Interviewer: The target is the ribosomal silencing factor RsfS from Tissierellia.

Target sequence: MEKVELTGKLKIIDQSAEAKGGADIQVLDIRQMTSIADYFVIVSGNSTPQLNAIAEEIEDNMAEAGYETYHHEGNGMSRWIVLDYGDIIVHIFHREMREFYNLERLWTQDFKEETE

Starting minibinder sequence: SRRELRRIRNRGRANAAVSLAYLAAFAGDAEAAREIVRDFRRDIAPTLEGEDRRETDEAVRLIERALQ

Predicted structure:
């Protein structure tokens, strides 16, 4: 898990994803890169039912805490689900999809070194 | 209103697409990023108006510059 301090919304998202078996949770601070959000949260799952379970748990616990989901992209057959909370965009990927986009680099933060 | 709900949905679709394109670009998959931006411009951008359109157009423009 990244060393980003997990408080408030980020903590709820992290705990909810872990409760449903979400793995390799990564929080990316994108405030210096774009104005569309403050953070991306990336979560891995092993099957589409698990992706949906992760998404539902996040939505349920966020709603209980007073945070409505602005947008949910993806459905029960999707290998990529997005939950948009305005300042946080949560991406839930099937492991196969995550490998397809070479997203493992985000964990290692080697992106800039590769472009040397 | 139904119009406001549609606007929120359309911006949400835009945010999802743009963020995925950004992740692909950041991971170094330029071909995937370009395809996502192309699909965004075809299917989603025309549904956006005002600030929603301006902000998401700027975001994809920055992504494309990073892919150069």

Every structure and every verdict on binding here is a computed prediction, with nothing measured.

How does the binder fare in the first trial, S19→N?

Designer: It is strongly disfavored by the calculation. S19, on the binder's first helix, rests against target F40 and hydrogen-bonds to target H91. With asparagine, no reliable pose emerges. The amide can also form hydrogen bonds, so its extra bulk is the likelier problem.

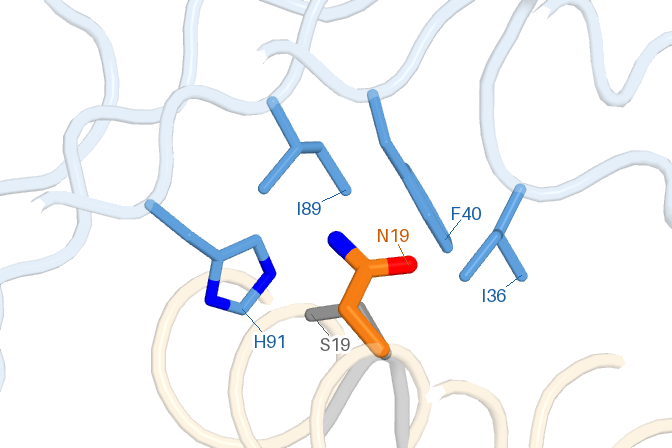
S19→N is overlaid on the earlier pose, with the old side chain gray, the new one orange, and target I36, F40, I89 and H91 blue. Only one of the repeated predictions is pictured each time, with dashes for its possible hydrogen bonds; a bond that most other predictions lack is treated as absent in the text.

Interviewer: What about L20→I + A27→K?

Designer: The calculation disfavors the pair. Binder L20 lies against target W80 and F93, and binder A27 makes a backbone hydrogen bond to target R105. The variant's placement is uncertain. Isoleucine branches close to the backbone and lysine adds length and charge, so either could be responsible.

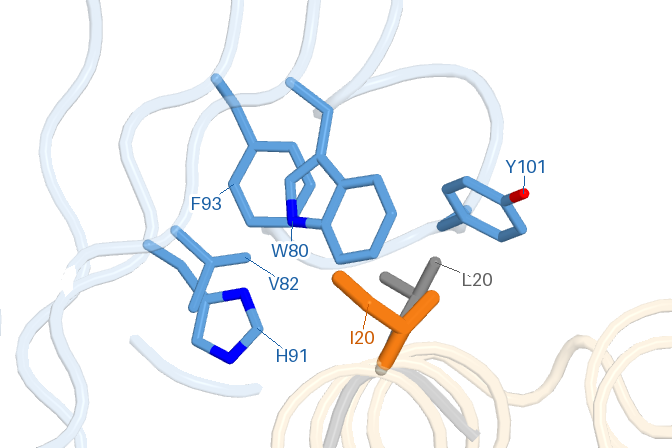
L20→I is laid onto the earlier pose near target W80, F93 and Y101.

Interviewer: And R9→M + L23→R?

Designer: Heavily disfavored, with no dependable pose. Binder R9 only grazes target H71, whereas binder L23 packs against target F40 and H91. Burying a charge among those rings is the more plausible cause, though this trial doesn't separate the mutations.

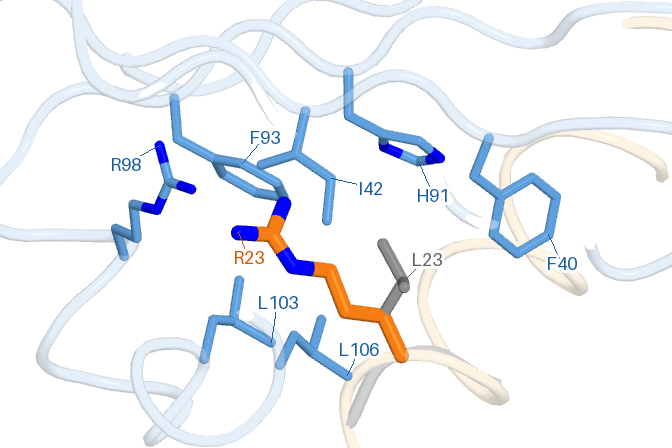
L23→R is superimposed on the earlier pose among target F40, I42, H91 and F93.

Interviewer: What happens with Y22→F?

Designer: It is favored by the calculation and becomes the running best. The tyrosine, on the first helix, contacts target M33 and F40. Phenylalanine keeps both and adds target I30. Losing the hydroxyl probably lets the ring settle into a nonpolar patch with little to offer a polar group.

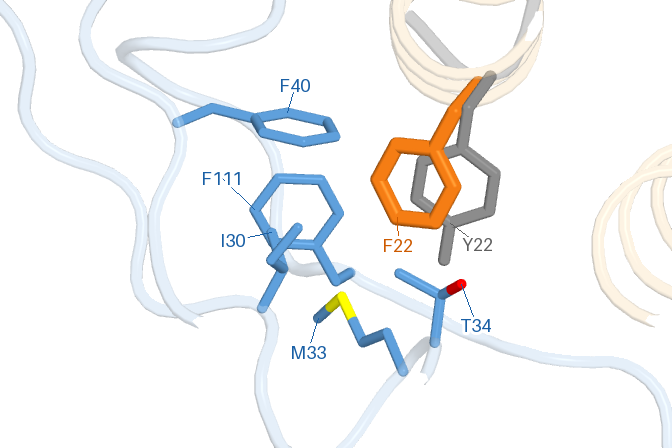
Y22→F appears beside target I30, M33 and F40.

Interviewer: With F22 in the binder, what does A16→V do?

Designer: The calculation strongly disfavors it. Binder A16 sits against target E73, W80 and V82, and valine leaves the complex without a convincing arrangement. The helix seems to pass so close to the target's strands that a branched side chain has no room.

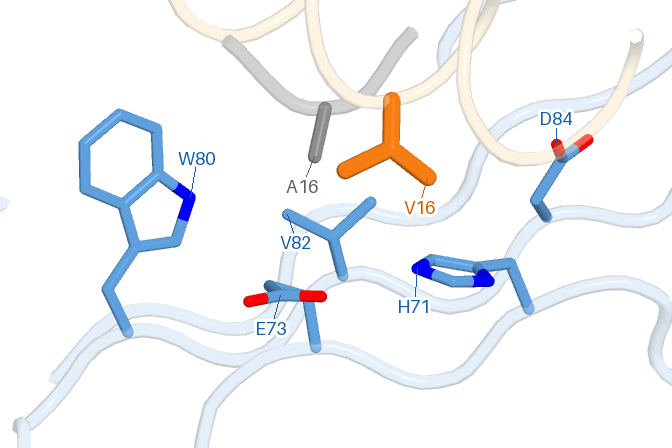
A16→V is shown with target E73, W80 and V82.

Interviewer: How about I8→A + L23→E?

Designer: That pair is sharply disfavored. Binder I8 merely brushes target Y70, but in the running best, binder L23 nestles among target F40, I42, H91 and F93. The variant can't be placed reliably. I suspect the glutamate, since stripping water from a carboxylate is costly, but the alanine may contribute.

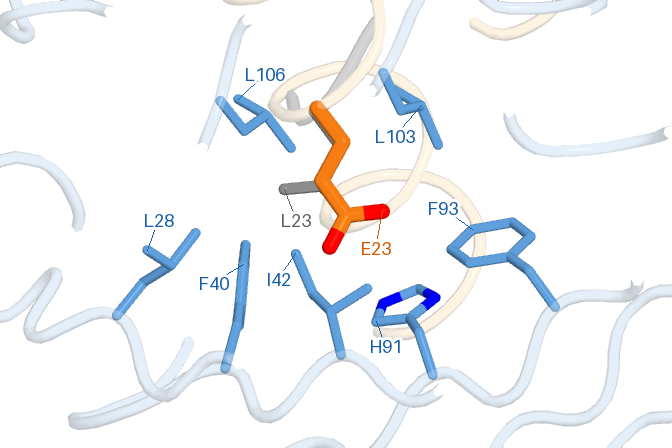
L23→E is overlaid on the earlier pose with target F40, I42, H91 and F93.

Interviewer: What comes of L20→R?

Designer: The calculation is essentially indifferent, so the running best keeps leucine. Arginine retains the contact with target W80, trades target F93 for V82, and hydrogen-bonds to the W80 backbone. Binder D29 also gains contact with target Y101. Arginine's long hydrocarbon stem may stand in for leucine while its tip finds a polar partner.

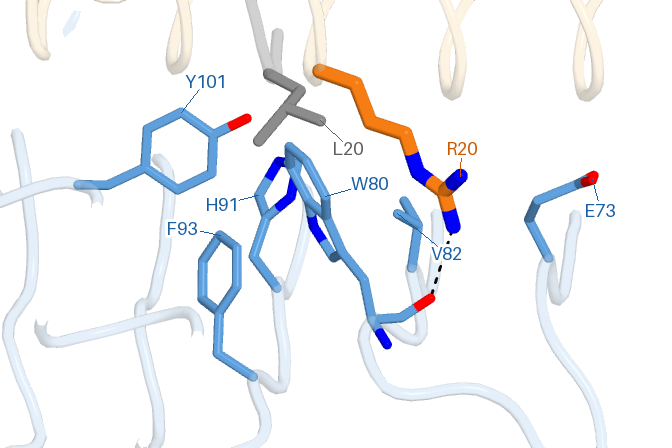
L20→R is drawn with target W80, V82 and F93.

Interviewer: And A27→T?

Designer: Threonine is disfavored. In the running best, binder A27 touches target L103 from the end of the first helix. Threonine keeps that and adds target L106 and a backbone hydrogen bond to target R105, so the contacts don't explain the result. Its weaker preference for helices is one possibility.

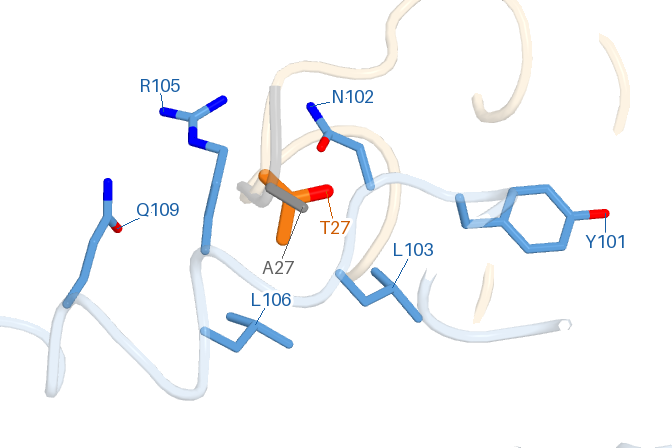
A27→T appears near target L103, R105 and L106.

Interviewer: Where does L20→A + A66→K land?

Designer: It is disfavored relative to the running best. Alanine at binder position 20 still reaches target W80 but loses F93, although binder N15 gains packing against target D84. Position 66, on the binder's third helix, has no lasting target contact either way. That points toward the shortened side chain at 20, without proving it.

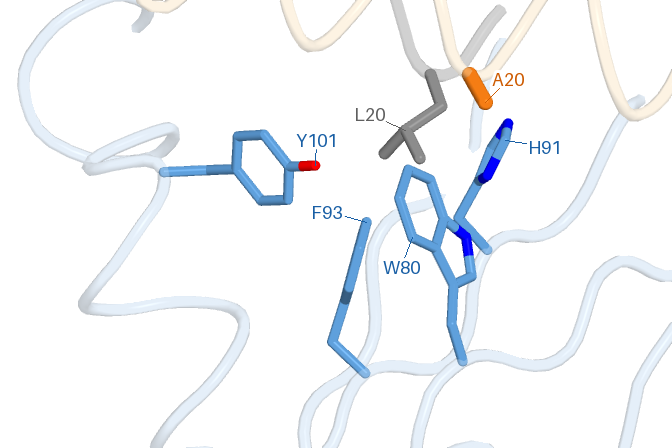
L20→A is shown beside target W80 and F93.

Interviewer: What does L23→K give?

Designer: A design the calculation strongly disfavors. Leucine's packing with target F40, I42, H91 and F93 gives way to an uncertain pose. This mutation comes alone, so it supports the inference from the arginine and glutamate variants that this largely hydrophobic site tolerates charge poorly.

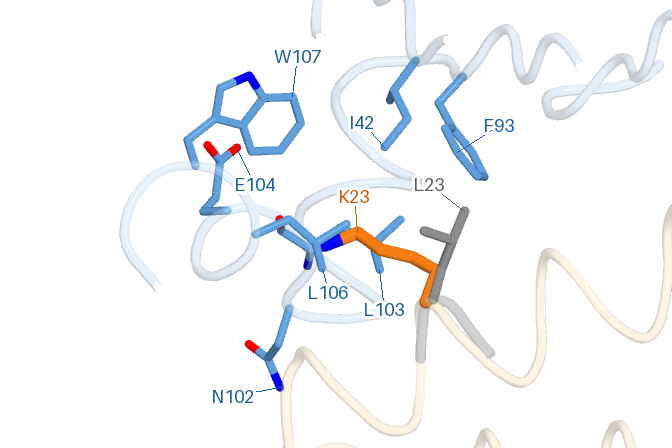
L23→K is laid onto the earlier pose near target I42, F93, L103 and L106.

Interviewer: How does S19→Y fare?

Designer: It is disfavored by a wide margin. In the running best, the serine fits against target F40 and I89 while hydrogen-bonding to target H91. Tyrosine yields no trustworthy pose. It still has a hydroxyl, but at the far end of a ring that probably can't fit.

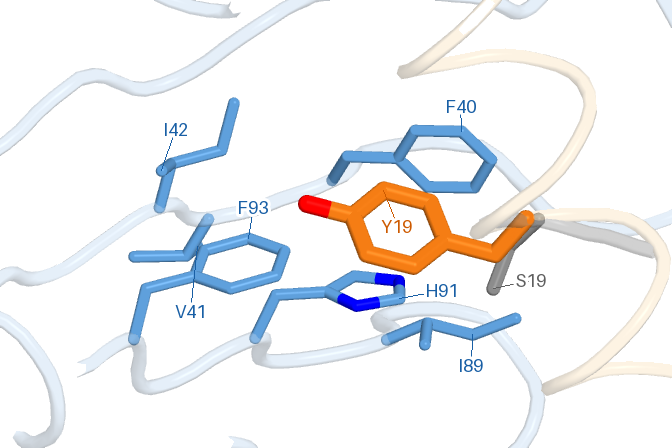
S19→Y is superimposed on the earlier pose with target F40, I89 and H91.

Interviewer: What about R11→F?

Designer: The calculation disfavors it. Neither side chain contacts the target steadily from this spot on the first helix. Elsewhere, binder R13 gains a backbone hydrogen bond to target H71 and contact with target E73, while binder N15 loses its hydrogen bond to target D84. The cost may therefore be indirect.

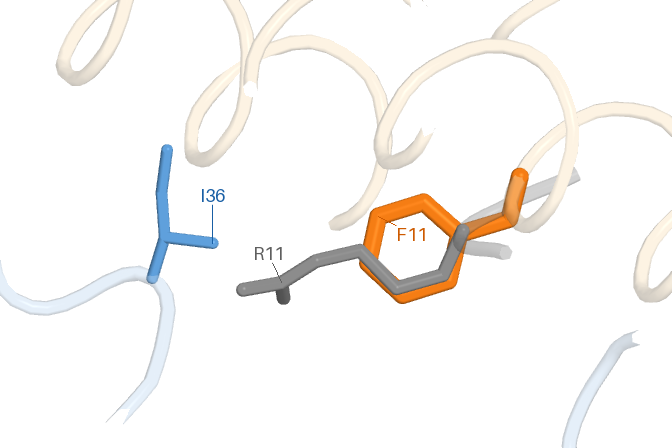
R11→F is drawn with target I36.

Interviewer: And S19→Q?

Designer: Glutamine is strongly disfavored. No credible pose replaces the one in which serine meets target F40, I89 and H91. Asparagine, tyrosine and glutamine can all hydrogen-bond, and all are larger than serine, so space looks like the limit.

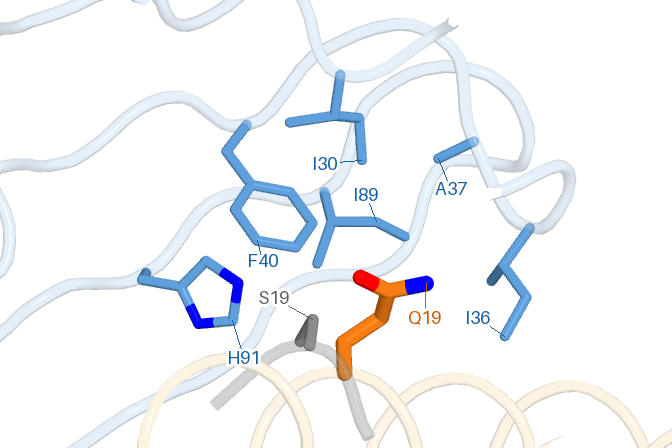
S19→Q appears among target F40, I89 and H91.

Interviewer: What is the result for L20→G + A27→S?

Designer: Together they are disfavored by the calculation. Glycine only skims target W80 and H91, where leucine packs against W80 and F93. Serine keeps target L103 and adds target L106 and a backbone hydrogen bond to R105, while binder D29 picks up target Y101. Lost packing and glycine's tendency to loosen helices may outweigh those gains, though serine could carry its own cost.

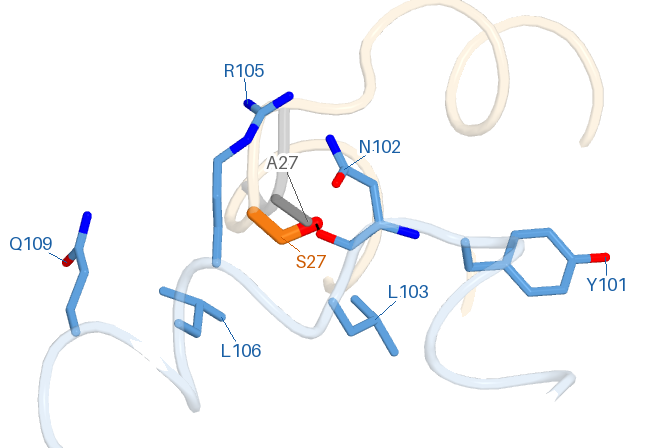
A27→S is shown near target L103, R105 and L106.

Interviewer: How does A24→E turn out?

Designer: The calculation favors it, and it joins F22 in the running best. Alanine, on the first helix, hardly reaches target L103, while glutamate forms a salt bridge with target R98, a plausible source of the gain. Nearby packing changes too. Binder F22 exchanges target I30 and M33 for I36 and W107, binder F26 gains target W107, and binder V18 loses target I36.

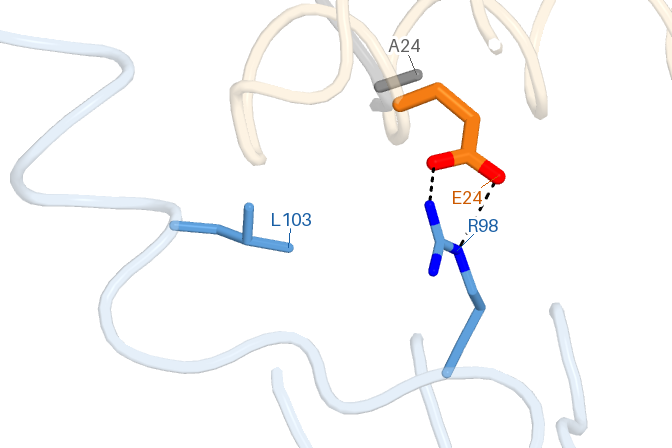
A24→E is drawn with target R98 and L103.

Interviewer: On that background, what about A27→D?

Designer: It is heavily disfavored. Binder A27 now lies against target F100, and the aspartate variant has no well-defined pose. A short, charged side chain probably suits this nonpolar contact badly, and negative charge is generally unfavorable at a helix's C-terminal end.

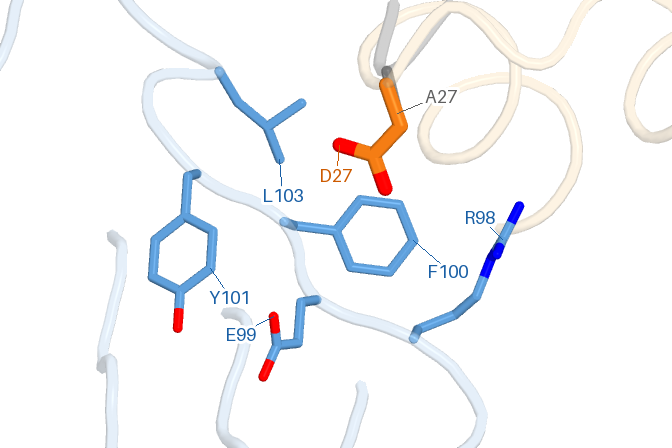
A27→D is overlaid on the earlier pose near target R98, F100 and L103.

Interviewer: What happens with F26→E + E55→D?

Designer: The calculation strongly disfavors the combination, and its placement is unresolved. Binder F26 packs against target W107 and F111, while binder E55, on the third helix, just grazes target S35 and I36. Swapping a ring for a charge seems more damaging than shortening a peripheral acid, but neither mutation is tested alone.

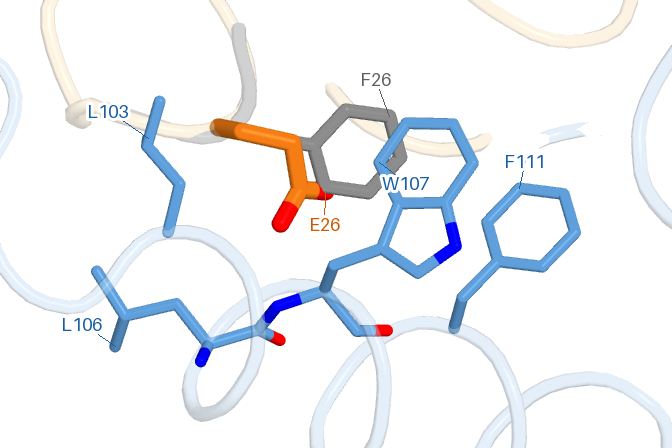
F26→E is laid onto the earlier pose beside target W107 and F111.

Interviewer: And A16→Y?

Designer: Tyrosine is sharply disfavored. The alanine sits against target E73 and V82 in the running best, and no reliable pose emerges with the ring in its place. Alongside the valine result, this suggests a gap that admits only a small residue.

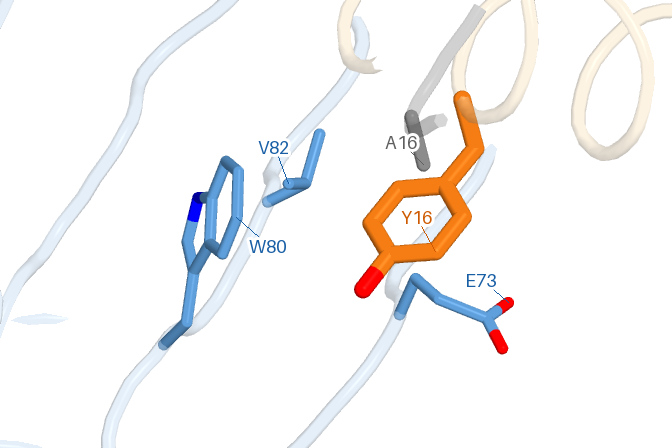
A16→Y appears with target E73, W80 and V82.

Interviewer: How about N15→R + L62→A?

Designer: The pair is strongly favored by the calculation and becomes the running best. Binder N15 hydrogen-bonds to target D84 and touches target I89. Arginine forms a salt bridge with D84, packs against target I36, and hydrogen-bonds to the backbones of target I36 and G86. On the binder's third helix, L62 packs against target M33 and F111, whereas alanine only brushes target M33 and T34.

The pose also shifts. Binder L20 and E24 gain target Y101, and binder L23 gains target L106, while binder F22 and F26 leave target W107, and binder A27 leaves target F100. Arginine's reach and charge offer an appealing explanation, but the smaller residue at 62 may help the binder resettle, so the credit belongs to the pair.

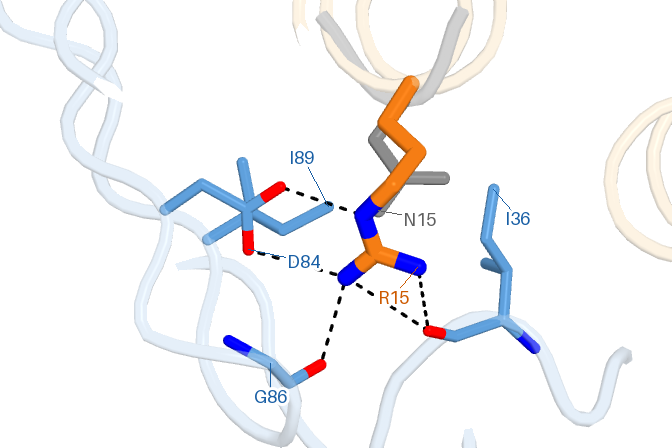
N15→R is shown with target I36, D84, G86 and I89.

Interviewer: Which design is best overall?

Designer: The one carrying N15→R + Y22→F + A24→E + L62→A. The calculation strongly favors it over the start, and its interface is predicted with confidence.

Final sequence: SRRELRRIRNRGRARAAVSLAFLEAFAGDAEAAREIVRDFRRDIAPTLEGEDRRETDEAVRAIERALQ

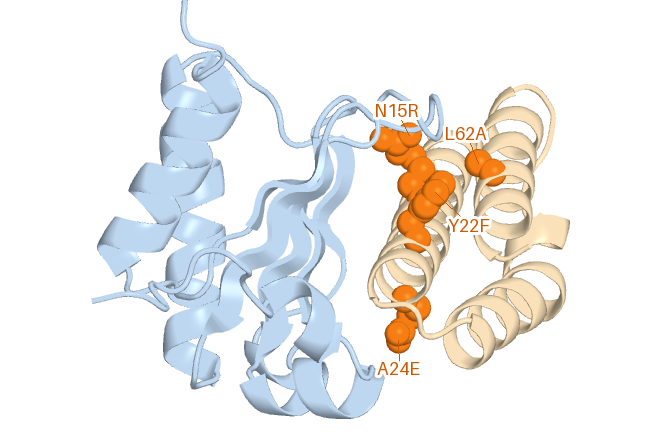
The whole final complex is shown with the target pale blue, the binder pale orange, and side chains that differ from the start as orange spheres.

Interviewer: So what does this target want from a binder?

Designer: The predictions favor a helix with a hydrophobic center. Binder L23 lies among target F40, I42, H91, F93 and L106. Phenylalanine beats tyrosine at binder position 22, against target M33, T34 and F40, and binder F26 covers target L28, I30 and M33. Binder position 20 seems to need a side chain long enough to pack across target W80, with leucine and arginine doing about equally well.

Where the surfaces come close, the predictions prefer small binder residues: alanine at 16 and 27, and serine at 19 for its hydrogen bond to target H91. Charge is favored in particular places. Arginine at 15, tested only with alanine at 62, engages target D84 and the nearby loop backbone. Glutamate at 24 initially pairs with target R98, though in the final pose it packs against target Y101 and L103.

The predictions argue against enlarging binder positions 16, 19 or 27, putting charge at 23, or placing phenylalanine at 11. Less certainly, since those mutations come in pairs, they also argue against shrinking 20 or replacing the ring at 26 with an acid.